Designing a nanobody against a DUF6455 protein

The target is a DUF6455 domain-containing protein from Roseobacteraceae: MHDLDKLKRHAALFDEMAQLQDVDLEQAMLDGHLSIPDLDDAVLRCANCKEPRACAVWQAQQSVPVIQPPAYCQNQELFTELKEG

The starting nanobody, numbered sequentially like the target, is: QVQLQESGGGLVQPGGSLRLSCAASGRTFVTDVLGWFRQAPGKGREFVASIFYILGLKDYTDSVKGRFTISRDNAKNTMYLQMNNLKPEDTATYYCARYEFRAVLLGLGDEIHWGQGTQVTVSS

The predicted pose of the binder on its target:
């Protein structure tokens, strides 16, 4: 798998994790709560995650909005900040 | 329900420049891959350039490297292709395209959504 494909896969995992928490990434950027560098850093942190398959499985099992990501998520602080506004 | 609309095509002499624009209506996602393809008469549609919003990752077909630059203006929800040092072989209809990478992860297949195209003609 190419490094570019890995980064795109983790961007998708990050985006879906946000949506499961009712965090609208595009709106957060429009509101000035999420900068482009913050988004880039979040995806890079996600790409360093050791549990991407567990994350994908966990996400597929969720049927209602979640309060927080699994404990291994490298973006816990960011999601907390985005949910607090 | 994103619609794509290209503009900026035209007739230009060899060595000239054009800037294509692709405006997206409706919501796009940070995980979308946006790009440009082109099609000359009697040929298949070929990849020209793409941009992935996150990390600003860009890719180009070999024949345009160093001459074409893809960019994106998030505030205007618009993608651009700056084409410099144009050559007759660049003559084609240029299409902007959107690939919903998130849909692929959900098992919906590889669907590319196309604009209507804008003509670029390079001739003396």
């Amino acid at each position: 798998m190419h490094d570019l494909d890995k980064l795109k896969r983790h961007a998708a995992l990050f985006d879906e994790m946000a949506q499961l928490q009712d965090v609208d990434l595009e709106q957060a950027m429009l509101d000035g709560h999420l900068s482009i560098p913050d988004l880039d850093d979040a995806v890079l942190r996600c790409a360093n995650c050791k549990e991407p398959r567990a994350c994908a499985v966990w996400q597929a099992q969720q049927s209602v909005p979640v309060i927080q990501p699994p404990a291994y998520c490298q973006n816990q602080e960011l999601f907390t900040e985005l949910k607090e506004g | 329900q994103v619609q794509l609309q290209e503009s900026g095509g035209g007739l230009v002499q060899p060595g000239g420049s054009l800037r294509l624009s692709c405006a997206a209506s409706g919501r796009t996602f940070v995980t979308d891959v946006l790009g440009w393809f082109r099609q000359a008469p009697g040929k298949g549609r070929e990849f020209v350039a793409s941009i992935f919003y996150i990390l600003g990752l860009k890719d180009y077909t070999d024949s345009v490297k160093g001459r074409f630059t893809i960019s994106r203006d998030n505030a205007k929800n618009t993608m651009y292709l700056q084409m410099n040092n144009l050559k007759p072989e660049d003559t084609a209809t240029y299409y902007c395209a959107r690939y919903e990478f998130r849909a692929v992860l959900l098992g919906l297949g590889d669907e590319i959504h196309w604009g209507q195209g804008t003509q670029v003609t390079v001739s003396s």

None of these binders has been made or tested; all structures and binding effects are predictions.

Would F29->Y and T31->H, in the binder's CDR1, strengthen its grip?

Result: No, the predicted grip weakens. Neither the start nor this variant settles into a reliable position on the target, so contacts cannot explain why. The start remains the incumbent, the best design so far.

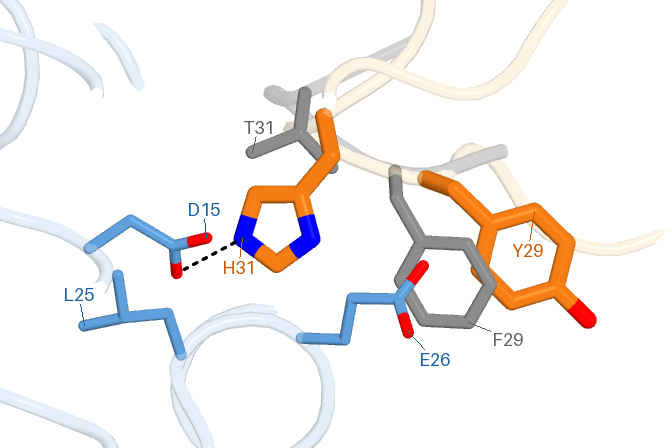
F29->Y and T31->H near target D15, L25 and E26, with old side chains gray (overlaid on the new pose), new ones orange and the target blue. Each close-up shows one of several predicted models, with close polar atoms joined by dashes; only those that persist from model to model count as bonds in the text.

How does L106->Y, in CDR3, affect complex formation?

Result: It is predicted to be disfavoured. With leucine or the larger tyrosine, the binder's placement is too uncertain to interpret.

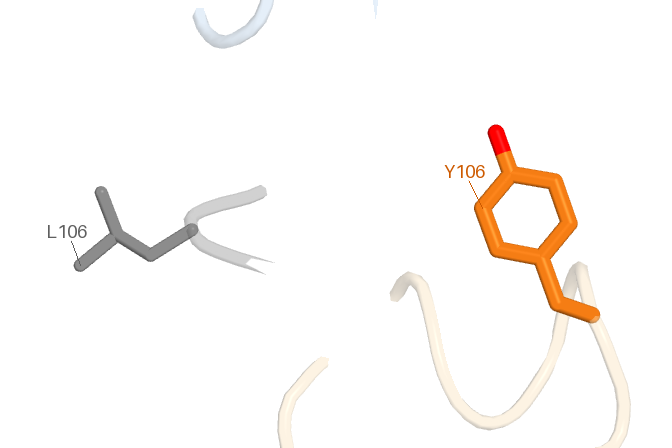
L106->Y, with no target residue near enough to draw.

Does L57->A, in CDR2, retain, exceed or fall short of the incumbent's binding?

Result: It is predicted to fall short. Shortening this side chain still gives no dependable pose, and the start stays.

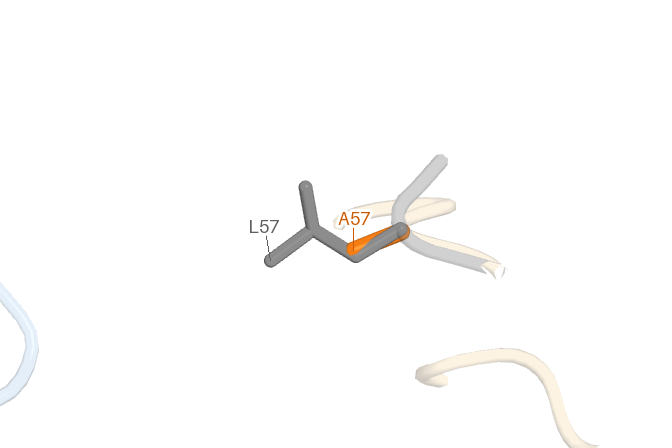
L57->A, with no target residue within drawing range.

Is binding preserved with F29->Y and T31->S in CDR1?

Result: Preserved and improved, in the prediction, and this becomes the incumbent. A defined interface appears. Binder Y29 rests against target D15 and Q19 and hydrogen-bonds to Q19. Binder S31 sits against target A11, A12 and D15, with side-chain and backbone hydrogen bonds to D15.

The first step also had Y29, so serine rather than histidine at 31 separates the two outcomes. A small hydroxyl side chain probably fits close to the helix while satisfying the aspartate. What Y29 adds alone is unknown.

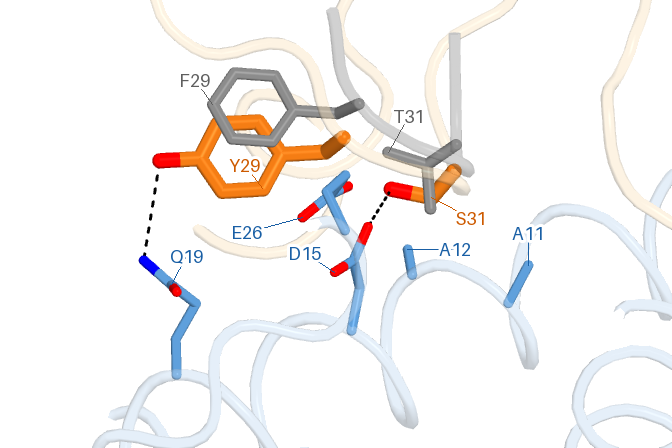
F29->Y and T31->S beside target A11, A12, D15, Q19 and E26.

Is binding diminished by D59->Y in the binder's CDR2?

Result: Yes, predicted binding falls sharply, and the pose becomes unreliable. Binder D59 has no consistent contact with the target, so the contacts do not explain this loss.

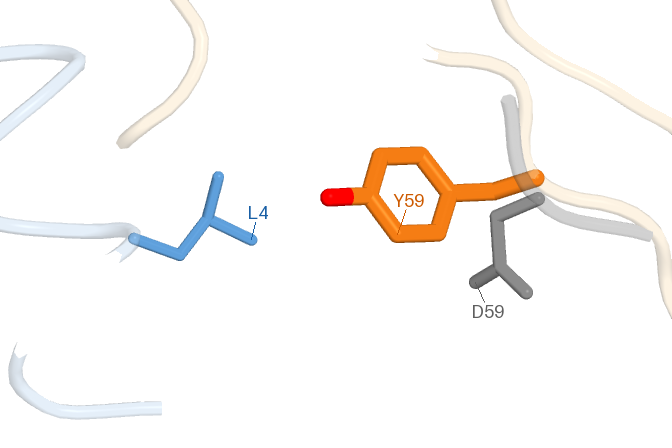
D59->Y, overlaid on the earlier pose, near target L4.

After F52->H and L55->P in CDR2, does the binder hold on more or less avidly?

Result: Far less avidly, the prediction says. In the incumbent, binder F52 lies against target L7, K8 and A11, while binder L55 touches target L7 and D40 and makes a backbone hydrogen bond to D40. The variant has no clear pose. Histidine is more polar than phenylalanine, and proline restricts the backbone and lacks an amide hydrogen; either could be responsible.

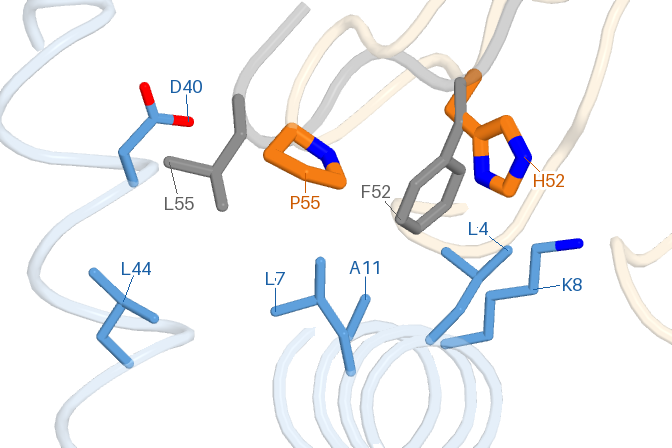
F52->H and L55->P, overlaid on the earlier pose, with target L4, L7, K8, A11, D40 and L44.

Would V30->L in CDR1 and Y53->F in CDR2 tighten the grip?

Result: No, it is predicted to loosen. Binder F53 covers the same hydrophobic patch as the tyrosine, target M29, I36 and L39. Binder L30 still meets target L25, E26 and L39, but loses valine's packing against D15 and its backbone hydrogen bond to E26. Binder Y29 also loses its bond to target Q19. The longer leucine may displace CDR1, though the two mutations are not separated.

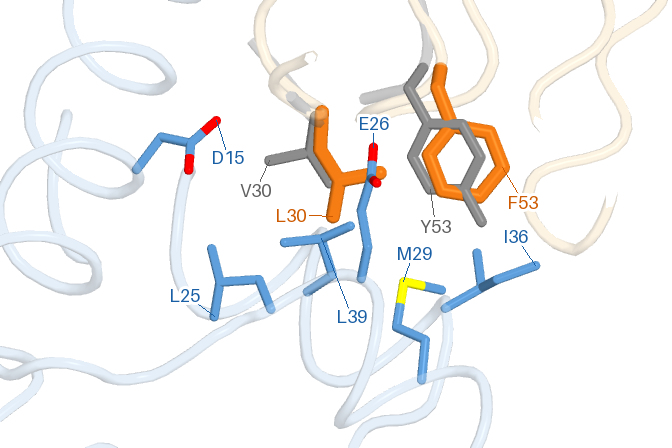
V30->L and Y53->F among target D15, L25, E26, M29, I36 and L39.

What do F101->A and L105->Y, in CDR3, do to complex formation?

Result: It is predicted to be favoured, and this variant takes over as incumbent. Binder F101 leaned on target K8, whereas alanine only grazes K8 and A12. Binder 105 moves from target A12 and L13 to D5, K8 and R9, hydrogen-bonding to both the side chain and backbone of D5. Binder L106 takes up A12 and L13, and binder L108 reaches target E16, although binder Y29 loses its bond to target Q19.

Tyrosine plausibly suits this charged stretch, since its ring can lie along lysine and arginine chains while its hydroxyl reaches an aspartate. This step alone cannot divide the credit.

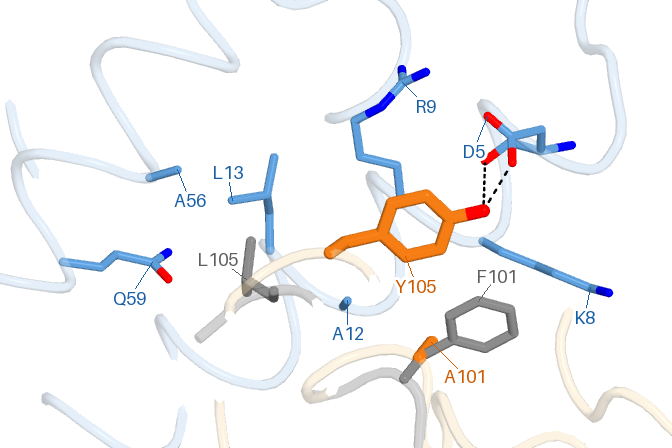
F101->A and L105->Y with target D5, K8, R9, A12, L13, A56 and Q59.

Does Y105->G in the binder retain, exceed or fall short of the incumbent's binding?

Result: It falls far short in the prediction. Glycine keeps none of the contacts with target D5, K8 and R9. Binder R102 and L106 also let go of target A12, and binder L108 of target E16. This single mutation suggests that Y105 anchors the whole loop.

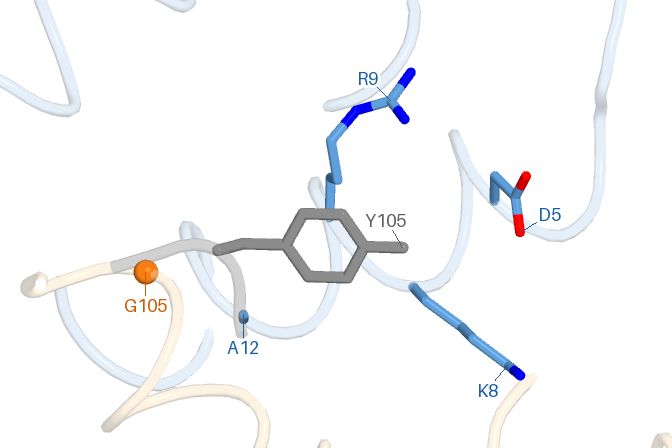
Y105->G opposite target D5, K8, R9 and A12.

Is binding preserved when the binder takes L106->Y, now with Y105 beside it?

Result: No, predicted binding is reduced. The leucine fits against target A12, L13 and E16, but the tyrosine keeps only L13. Neighbouring Y105 loses its packing on target D5 and K8 and a hydrogen bond to D5. The ring is probably too bulky for this spot.

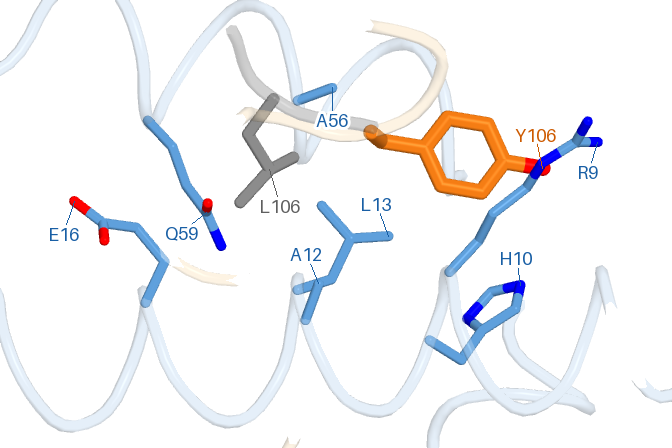
L106->Y with target R9, H10, A12, L13, E16, A56 and Q59.

Is binding diminished by V33->S in CDR1 together with L106->Y?

Result: Yes, the predicted loss is large. Binder S33 trades valine's packing on target K8 for a hydrogen bond. Binder Y106 leaves target A12, L13 and E16 for A56 and a hydrogen bond to Q59, while binder R102 comes off target A12 and D15. The drop exceeds that of L106->Y alone, hinting that nonpolar contact serves K8 better here.

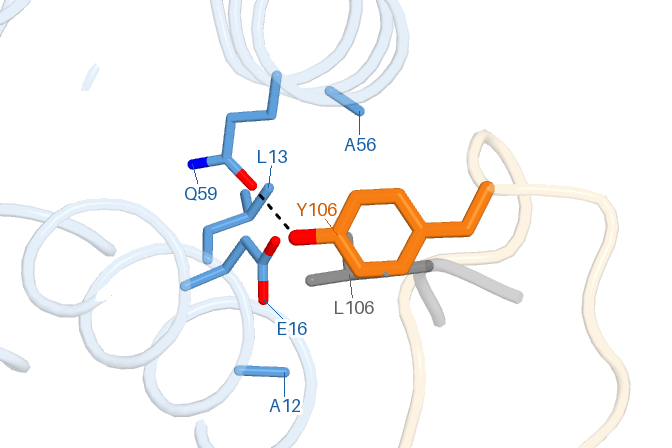
L106->Y in the double mutant, with target A12, L13, E16, A56 and Q59.

After A101->R in CDR3, does the binder bind more or less avidly?

Result: Much less avidly, by prediction. Arginine packs against target K8, which alanine hardly reaches, but hydrogen bonds from binder R27 to target Q19 and from the binder V30 backbone to target D15 disappear. Bulk and positive charge beside target K8 and R9 may push the binder out of position.

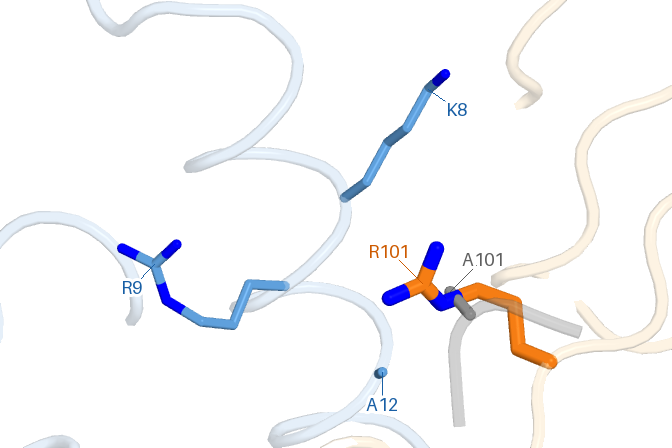
A101->R near target K8, R9 and A12.

Would L55->D in CDR2 strengthen the grip?

Result: No, it is predicted to weaken greatly, leaving no reliable pose. Binder L55 nestles against target L7, D40 and L44. Aspartate likely removes that hydrophobic packing and brings a repelling charge next to D40.

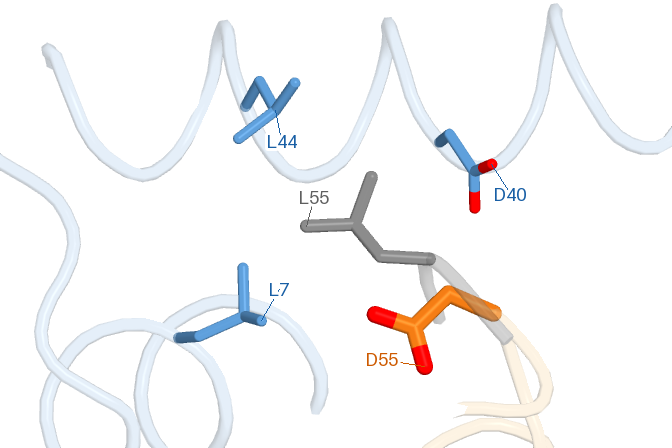
L55->D, overlaid on the earlier pose, with target L7, D40 and L44.

How does A103->G, in CDR3, affect complex formation?

Result: It is predicted to be favoured, giving a new incumbent. Neither residue touches the target consistently, so contacts offer no explanation. Glycine may let the loop bend more comfortably between binder R102 and Y105.

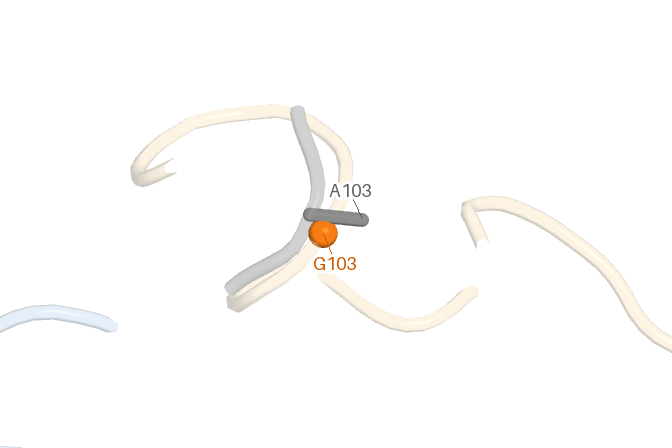
A103->G, with no target residue close enough to show.

Do S31->T in CDR1 and F52->P in CDR2 retain, exceed or fall short of the incumbent's binding?

Result: They are predicted to fall far short, with no trustworthy pose. Binder S31 was hydrogen-bonded to target D15, and binder F52 covered target L4, L7, K8 and A11. Threonine's extra methyl may crowd the helix, and proline cannot replace an aromatic ring, but the blame cannot be assigned to either.

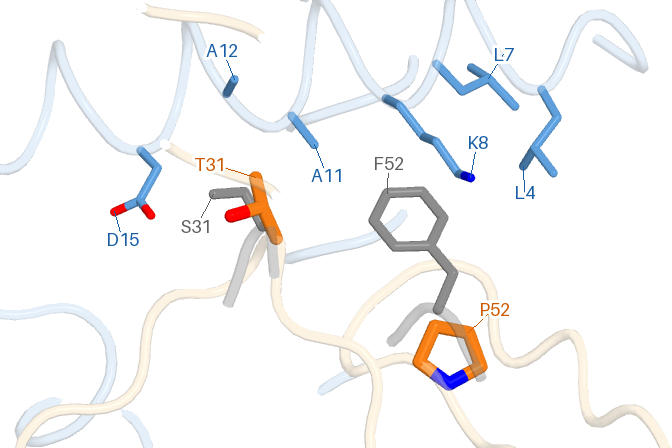
S31->T and F52->P with target L4, L7, K8, A11, A12 and D15.

Is binding preserved with L57->A in CDR2 and L106->Y in CDR3?

Result: No, predicted binding drops steeply. Binder 57 only brushes the target, at L4 and L7 before and L4 afterwards. Binder Y106 abandons target A12 and L13 and merely skims E16, Q59 and A60. CDR1 also loses hydrogen bonds to target Q19 and E26. This fits the earlier trouble with Y106, though A57 may contribute.

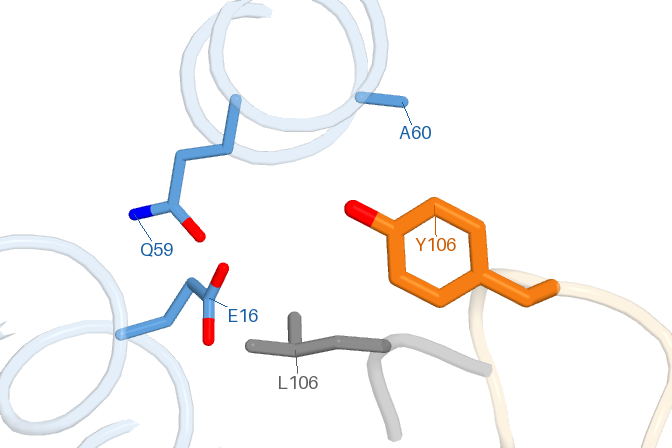
L106->Y in this double mutant, with target E16, Q59 and A60.

The best design carries F29->Y, T31->S, F101->A, A103->G and L105->Y. It is predicted to bind far better than the start, with moderate confidence in its interface.

Its sequence is: QVQLQESGGGLVQPGGSLRLSCAASGRTYVSDVLGWFRQAPGKGREFVASIFYILGLKDYTDSVKGRFTISRDNAKNTMYLQMNNLKPEDTATYYCARYEARGVYLGLGDEIHWGQGTQVTVSS

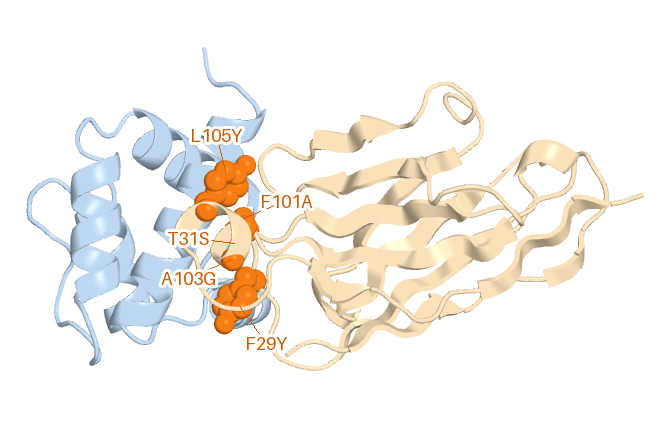
The final complex, target pale blue and binder pale orange, with mutated side chains as orange spheres.

The predictions favor a binder that grips the target's first helix and the hydrophobic surface beside it. In CDR1, they favor a small serine at 31 for target D15 and valines at 30 and 33, with binder R27 forming salt bridges to target D24 and E26. In CDR2, they favor aromatic F52 against target L4, L7, K8 and A11, Y53 and I54 around target L39, and hydrophobic L55 by target D40 and L44. In CDR3, they favor Y105 across target D5, K8 and R9, leucine at 106 over target A12 and L13, R102 paired with target E16, and small residues at 101 and 103.

They disfavor arginine at binder 101, aspartate at 55, glycine at 105, and tyrosine at 59 or 106. Larger residues at 31 and prolines in CDR2 also look risky, though those appear only in paired mutations.